# Reshaping a minibinder against a DUF4369 domain-containing protein

The binder covers a stretch of strands and adjoining loops on the target, a DUF4369 domain-containing protein. This surface mixes nonpolar side chains with polar and charged ones. The binder has 63 residues and three helices.

Target sequence: MKFLCTILILCFAIPAFSQTGKLFKGTINNSKITLYLQGMDEGTHVDKILGGYKYDSQRQYILLNGYANNKGNIVLVEQASPNFSGVFLGAITGSQIKGKWLSADQTKNYPFQLQVIKATQSQKELFDKAIIKKANEFSGY

Starting binder: MSSLEKLLELLAEIFQTDAENDEEYDKAFEEFLEEFSKASREERAEFIRKLLEVLKKVAEEEQ

The two are predicted to dock like this:
């Protein structure tokens, strides 16, 4: 218990701005992407991550599931197709995530880098909607 | 040890390495990438499935 008396009223007056999602801009190899992750920084040994990303030149969203640990490691698995799945293996350093994107067909290994950006409410809503839509499509296969 | 078992072991080593310790992290990651490149497509797909399963169990045990 951290702040017994002072927090009681103000905490309920402020909308929950907890770590509901973080928006990133970056690249896989030379292709620009926008990526959105929920569940980071929850203070556990291993955080369960849900999210999505898209190539900036494309409209389709790719669903991500993964985990991050308290040592700065993150793994994100694509659920774009039953026959094809990519994996992000990365290191979190401050506001950045860097590492390698690995194709499930074993032929590609590209660097990726991501930088946290300030998300508008509109951007968050677009990603939240896309994640739900994609999750529903996978449950129908 | 099979390629799948080795991949899971190498990934566990990466996850136990402090990502800010560049030398140890880079070495562990290079070993993983080398083994990953040797694995068959089927082994890589199975690795991805098992990876998510293992991480889910670790997260549940932490909770």
């Amino acid at each position: 218990m951290k702040f017994l008396c002072t927090i009681l009223i103000l905490c309920f007056a402020i909308p929950a701005f907890s770590q509901t999602g973080k928006l990133f801009k970056g690249t896989i190899n030379n292709s620009k992407i926008t990526l959105y992750l929920q569940g980071m920084d929850e203070g556990t040994h291993v955080d369960k991550i849900l999210g999505g990303y898209k190539y900036d030149s494309q409209r389709q969203y790719i669903l991500l599931n993964g985990y991050a640990n308290n040592k700065g490691n993150i793994v994100l698995v694509e659920q774009a197709s039953p026959n094809f799945s990519g994996v992000f293996l990365g290191a979190i350093t401050g506001s950045q995530i860097k590492g390698k994107w690995l194709s499930a067909d074993q032929t590609k290994n590209y660097p990726f880098q991501l930088q946290v950006i300030k998300a508008t409410q509109s951007q968050k809503e677009l990603f939240d909607k896309a994640i739900i839509k994609k999750a529903n499509e996978f449950s129908g296969y | 040890m099979s390629s799948l078992e080795k991949l899971l072991e190498l990934l566990a080593e990466i996850f136990q390495t402090d990502a800010e310790n560049d030398e140890e992290y880079d070495k562990a990651f290079e070993e993983f990438l080398e083994e990953f490149s040797k694995a068959s497509r089927e082994e890589r797909a199975e690795f991805i499935r098992k990876l998510l399963e293992v991480l889910k169990k670790v997260a549940e045990e932490e909770q």

All complexes here are computer models, and the outcomes are predicted from them rather than measured. Each design mutates the best design so far and is compared with it.

## 1. I14L/F36Y/S37G

Is I14L/F36Y/S37G expected to increase affinity? Binder I14, in helix 1, grazes target N73. In helix 2, F36 rests on target L102, while S37 has no lasting contact.

Prediction: Yes, an increase is expected, and all three mutations carry forward. Y36 keeps L102 and adds target Q106, whereas L14 and G37 change no contacts. Tyrosine may suit this partly polar spot, but its contribution is not isolated.

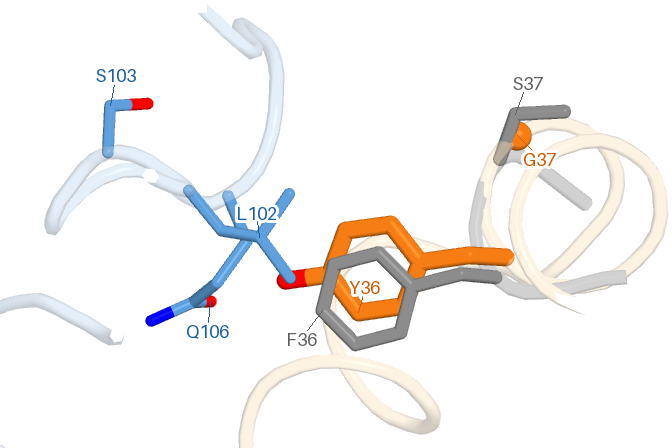
F36Y/S37G near target L102, S103 and Q106, with old side chains gray, new ones orange and target residues blue. Throughout, dashed lines are the polar contacts of just the one model drawn; the text goes by what most predictions agree on, which may be fewer bonds.

## 2. F15Q

Does F15Q help or harm binding? Binder F15, in helix 1, lies against target V46, Y67, A68, N69, N73 and V75, and its backbone hydrogen-bonds to both asparagines.

Prediction: It harms binding and is dropped. Q15 keeps the hydrogen bonds but packs only against Y67, suggesting that the ring's broad nonpolar contact matters.

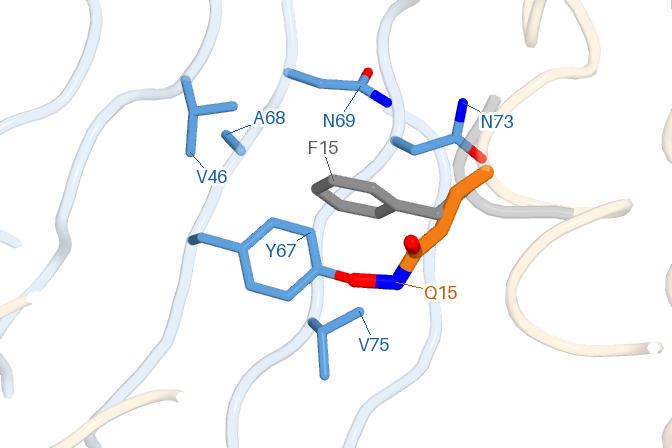
F15Q with target V46, Y67, A68, N69, N73 and V75.

## 3. F15K/R44Q/L55W

How should F15K/R44Q/L55W rank against the best design so far? Besides replacing F15, it changes helix 3, where binder R44 brushes target T107 and L55 meets target Y67 and V75.

Prediction: Far below. No reliable binding arrangement emerges. Lysine's charge or tryptophan's bulk could be responsible, but the three effects cannot be separated here.

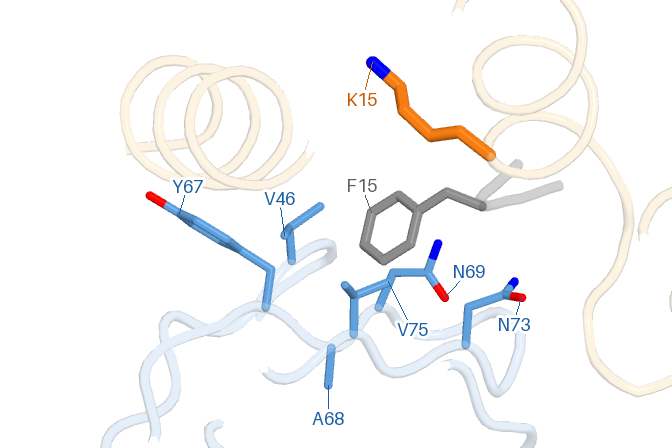
F15K laid onto the earlier design's pose, with target Y67, N69, N73 and V75.

## 4. F15P

Is F15P expected to raise affinity? Binder F15 meets target N69 and N73 through both packing and backbone hydrogen bonds.

Prediction: No; a large decrease is expected, and the binder cannot be placed with confidence. Proline may distort the helix and, like glutamine and lysine, probably cannot replace the aromatic surface.

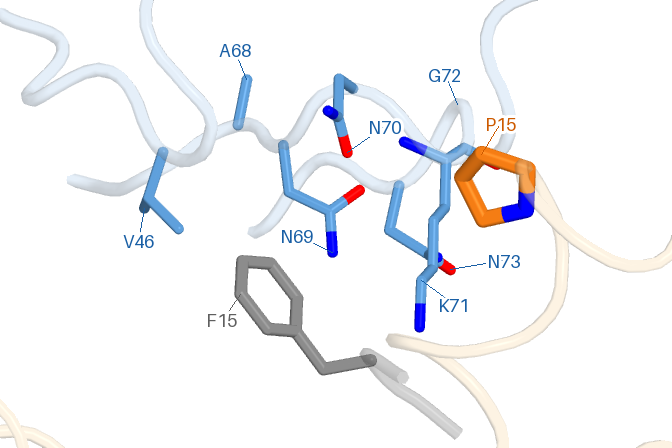
F15P laid onto the earlier design's pose, with target V46 and A68 through N73.

## 5. F32K

Does F32K help or harm? Binder F32, in helix 2, sits on target L89 and L102.

Prediction: It harms binding greatly, leaving the complex's geometry uncertain. Two leucines offer a charge no partner, which likely makes lysine costly here.

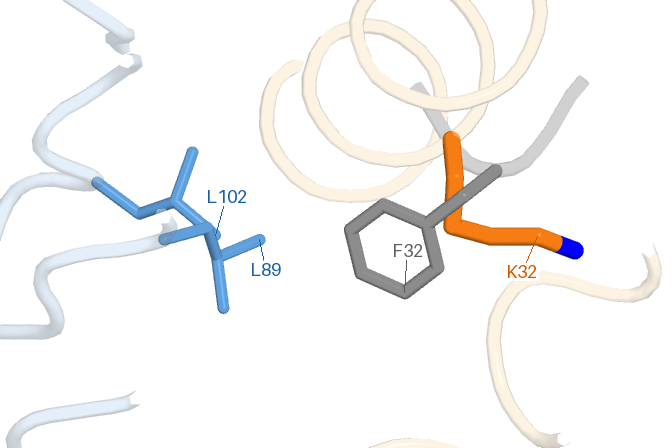
F32K laid onto the earlier design's pose, with target L89 and L102.

## 6. R44Q

Where should R44Q rank on its own? Binder R44 makes only glancing contact with target T107.

Prediction: Far below the best design so far, with no dependable pose. So faint a contact does not explain the loss, but this mutation alone could account for design 3's result.

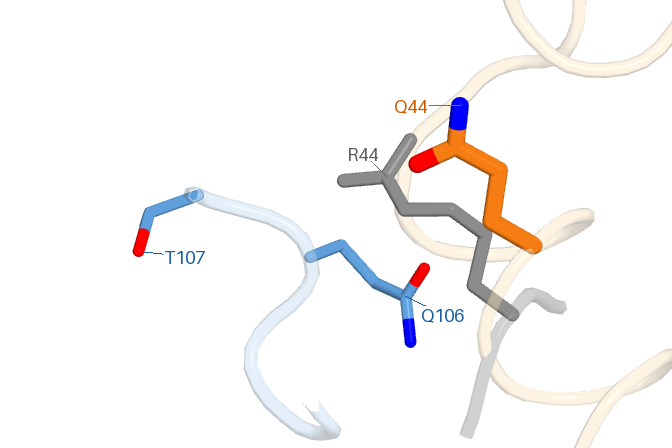
R44Q beside target Q106 and T107.

## 7. I48V

Should I48V increase affinity? Binder I48, in helix 3, presses on target V87.

Prediction: Yes, a large increase is expected, and this becomes the best design so far. V48 still touches V87, so the contacts leave the gain unexplained. Losing one carbon may let the helix settle more comfortably.

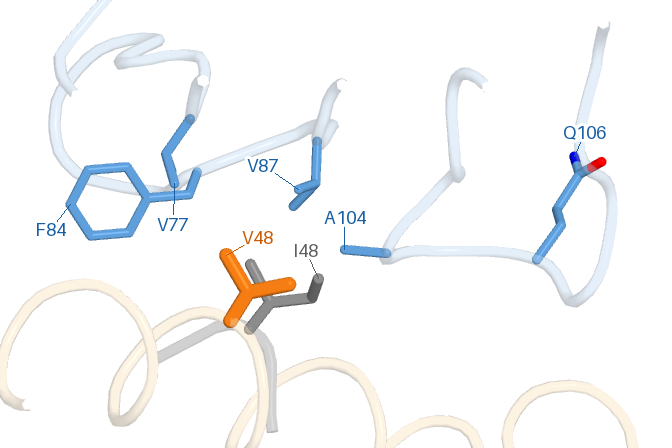
I48V among target V77, F84, V87, A104 and Q106.

## 8. L51V

Does L51V help or harm binding? Binder L51, one turn further along, contacts target V77 and V87.

Prediction: It helps and is kept. V51 touches only V77. As at position 48, a compact nonpolar side chain may fit better against the strands.

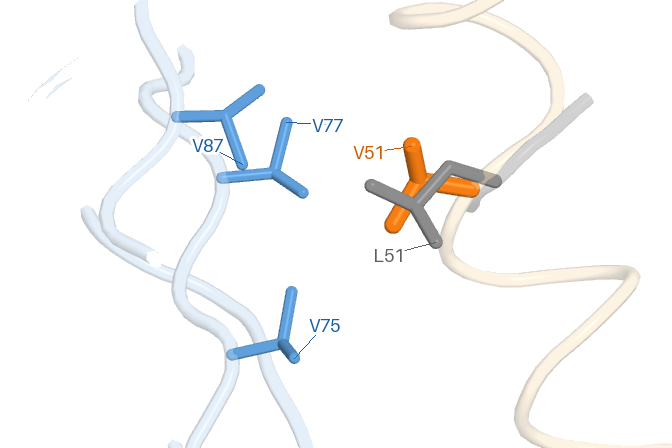
L51V facing target V75, V77 and V87.

## 9. L52I

How should L52I rank? Binder L52, in helix 3, lies across target N65, Y67 and V77.

Prediction: Level with the best design so far, which stays. I52 retains N65 and V77 but loses Y67, and binder A19 loses target A91. Similar size and chemistry probably make the swap tolerable.

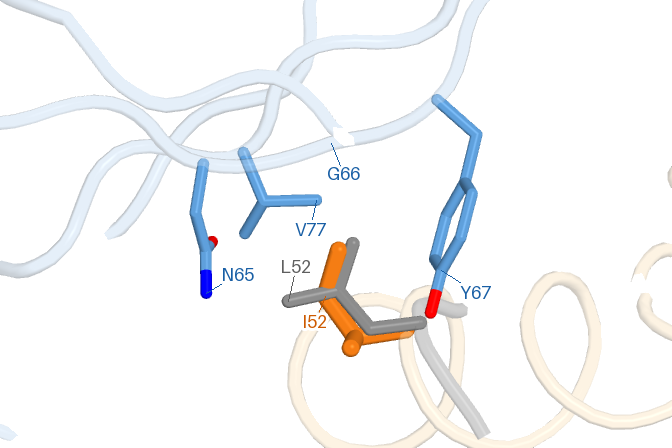
L52I with target N65, G66, Y67 and V77.

## 10. L33W

Is L33W expected to strengthen binding? Binder L33, in helix 2, skims target K100, L102 and N109.

Prediction: No; a large decrease is expected. W33 packs against L102 and N109, but binder R44 loses target A104 and T107 and trades its hydrogen bond to the Q106 backbone for another to that residue. The bulky ring may disturb the neighboring fit.

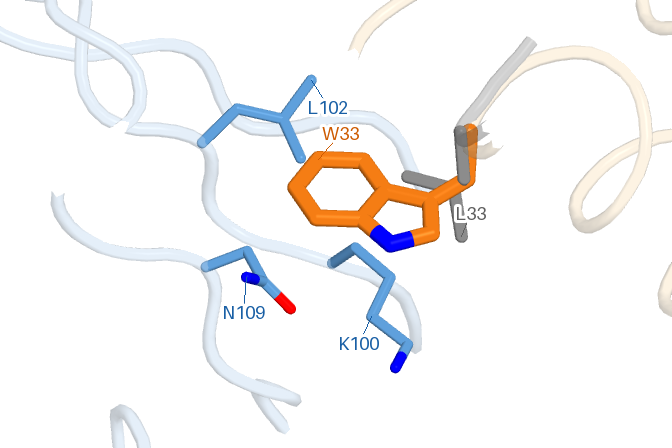
L33W beside target K100, L102 and N109.

## 11. L55Y

Does L55Y help or harm? Binder L55 nestles against target Y67 and V75.

Prediction: It harms binding greatly. Y55 loses V75 and only grazes Y67, and new contacts elsewhere do not compensate. Leucine's shape seems to suit this site better than a ring does.

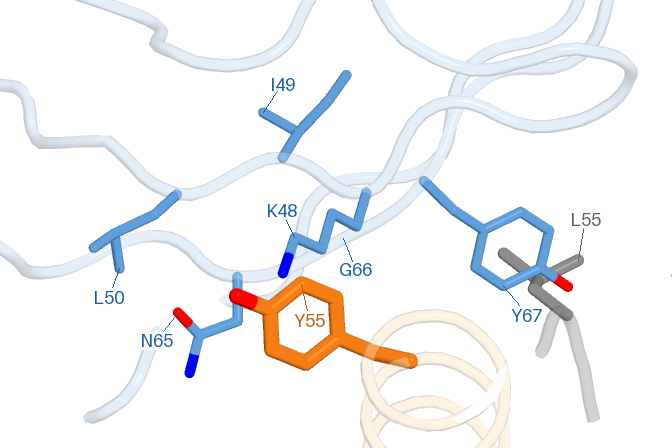
L55Y near target N65, G66 and Y67, with the old binder laid onto the new pose.

## 12. L33T/Y36S/V48E

Where should L33T/Y36S/V48E rank? Binder L33 lightly touches target K100, L102 and N109. Y36 covers target L102 and hydrogen-bonds to the S103 backbone, while V48 meets target V87 and A104.

Prediction: Far below the best design so far. T33 only brushes N109, and S36 trades its contacts for a hydrogen bond to target Q106. E48 adds hydrogen bonds to target S85 and the G86 backbone. These may not repay uncovering L102 and putting a charge against V87, though no mutation can be singled out.

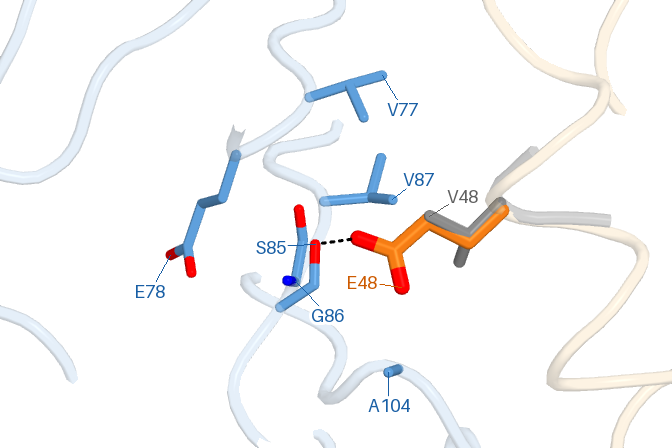
V48E with target V77, E78, S85, G86, V87 and A104.

## 13. Q16M/D18P/F29E

Is Q16M/D18P/F29E expected to increase affinity? Binder Q16, ending helix 1, makes a backbone hydrogen bond to target K71, which loop residue D18 brushes. F29, in helix 2, rests on target L89 and K100.

Prediction: No; essentially no change is expected, and none is kept. M16 and P18 just graze K71. E29 forms a salt bridge with K100, perhaps offsetting the lost packing.

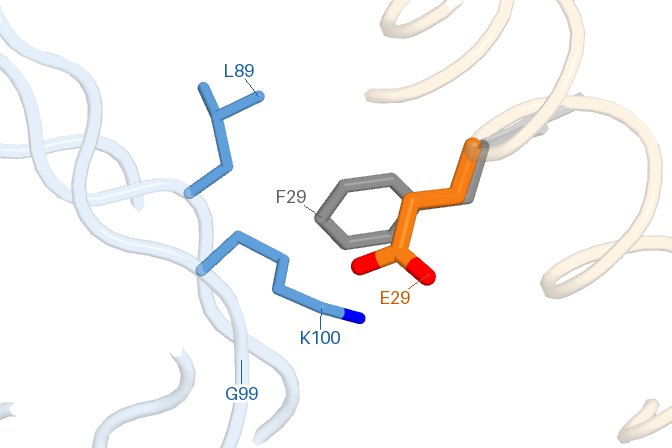
F29E near target L89, G99 and K100.

## 14. Q16M/D18P/V54A

Does Q16M/D18P/V54A help or harm? Binder Q16 and D18 both meet target K71, while V54, in helix 3, has no regular target partner.

Prediction: Neither, really, so the best design so far stands. M16 replaces the hydrogen bond with packing on K71, P18 grazes it, and A54 stays clear. These positions appear tolerant, at least in combination.

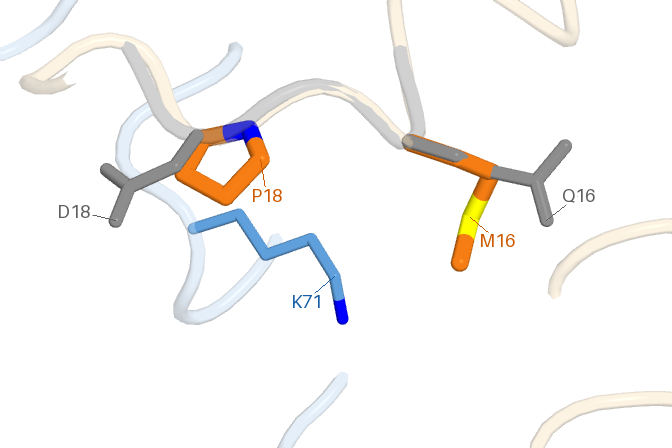
Q16M/D18P beside target K71.

## 15. F29E/R41K/L55I

How should F29E/R41K/L55I rank? Binder F29 contacts target L89 and K100, and L55 contacts target Y67 and V75. R41, in helix 3, forms a salt bridge with target D105 and hydrogen-bonds to its backbone.

Prediction: Below the best design so far. E29 again pairs with K100, but K41 scarcely reaches D105, and I55 leaves V75 for target N65 and G66 while keeping Y67. Design 13 tolerated F29E, so the other two are likelier causes.

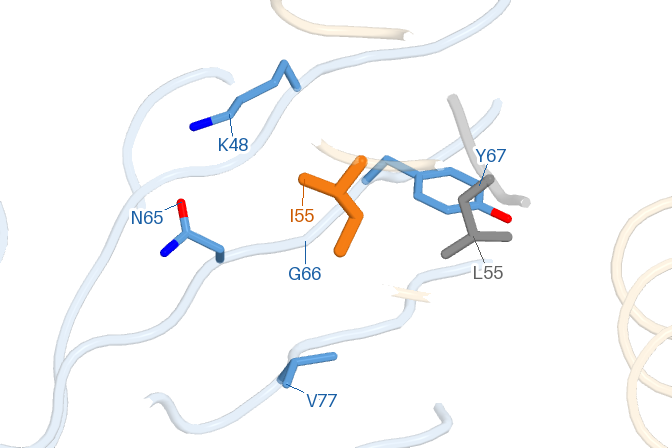
L55I near target N65, G66, Y67 and V77, with the old binder laid onto the new pose.

## 16. A19T/R44S/R49N

Is A19T/R44S/R49N expected to raise affinity? Binder loop residue A19 touches target G72 and A91 and shares a backbone hydrogen bond with K71. R44 now lies along target A104, Q106 and T107, hydrogen-bonding to the backbone from A104 to Q106. R49, in helix 3, brushes target P82.

Prediction: Yes, an increase is expected, and all three are kept. T19 adds another hydrogen bond to the K71 backbone and packs against target N73. S44 retains the A104 bond and Q106 contact, and N49 meets target F84. Threonine's hydroxyl may help, but the credit cannot be divided. Position 44 apparently does not require arginine in this setting.

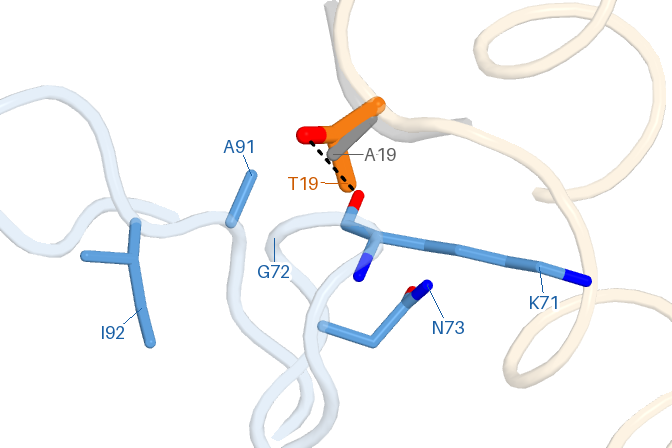
A19T with target K71, G72, N73, A91 and I92.

## What does this target want from a binder?

Design 16 is the best overall, predicted to bind far better than the start, with a confidently modeled interface. It carries I14L/A19T/F36Y/S37G/R44S/I48V/R49N/L51V.

Final binder: MSSLEKLLELLAELFQTDTENDEEYDKAFEEFLEEYGKASREESAEFVNKVLEVLKKVAEEEQ

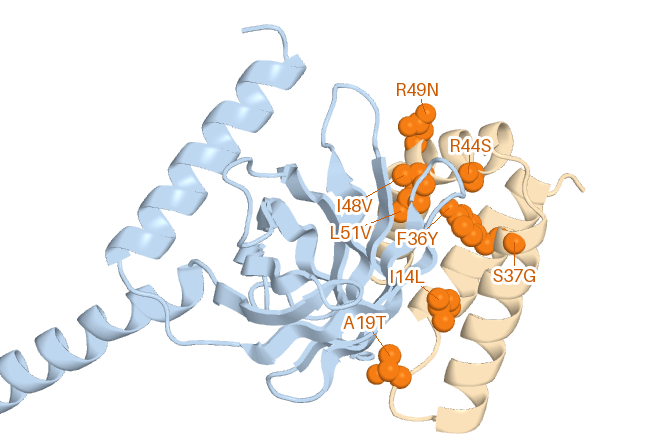
The final complex, with the target pale blue, the binder pale orange and side chains that differ from the start as orange spheres.

The predictions favor a nonpolar center, with binder F15 over target Y67 and V75, and binder F32 over target L89 and L102. Along helix 3, they favor compact valines at 48 and 51, leucine or isoleucine at 52, and leucine at 55.

Around this center, the preferred design hydrogen-bonds to the target backbone, with binder T19 reaching K71, Y36 reaching S103 and S44 reaching A104. These residues all arrived in combinations, so their individual value is less certain.

The predictions argue against replacing binder F15, and against lysine at 32, tryptophan at 33, glutamine at 44 and tyrosine at 55. On this surface, a side chain's fit appears to matter more than its size or an added contact.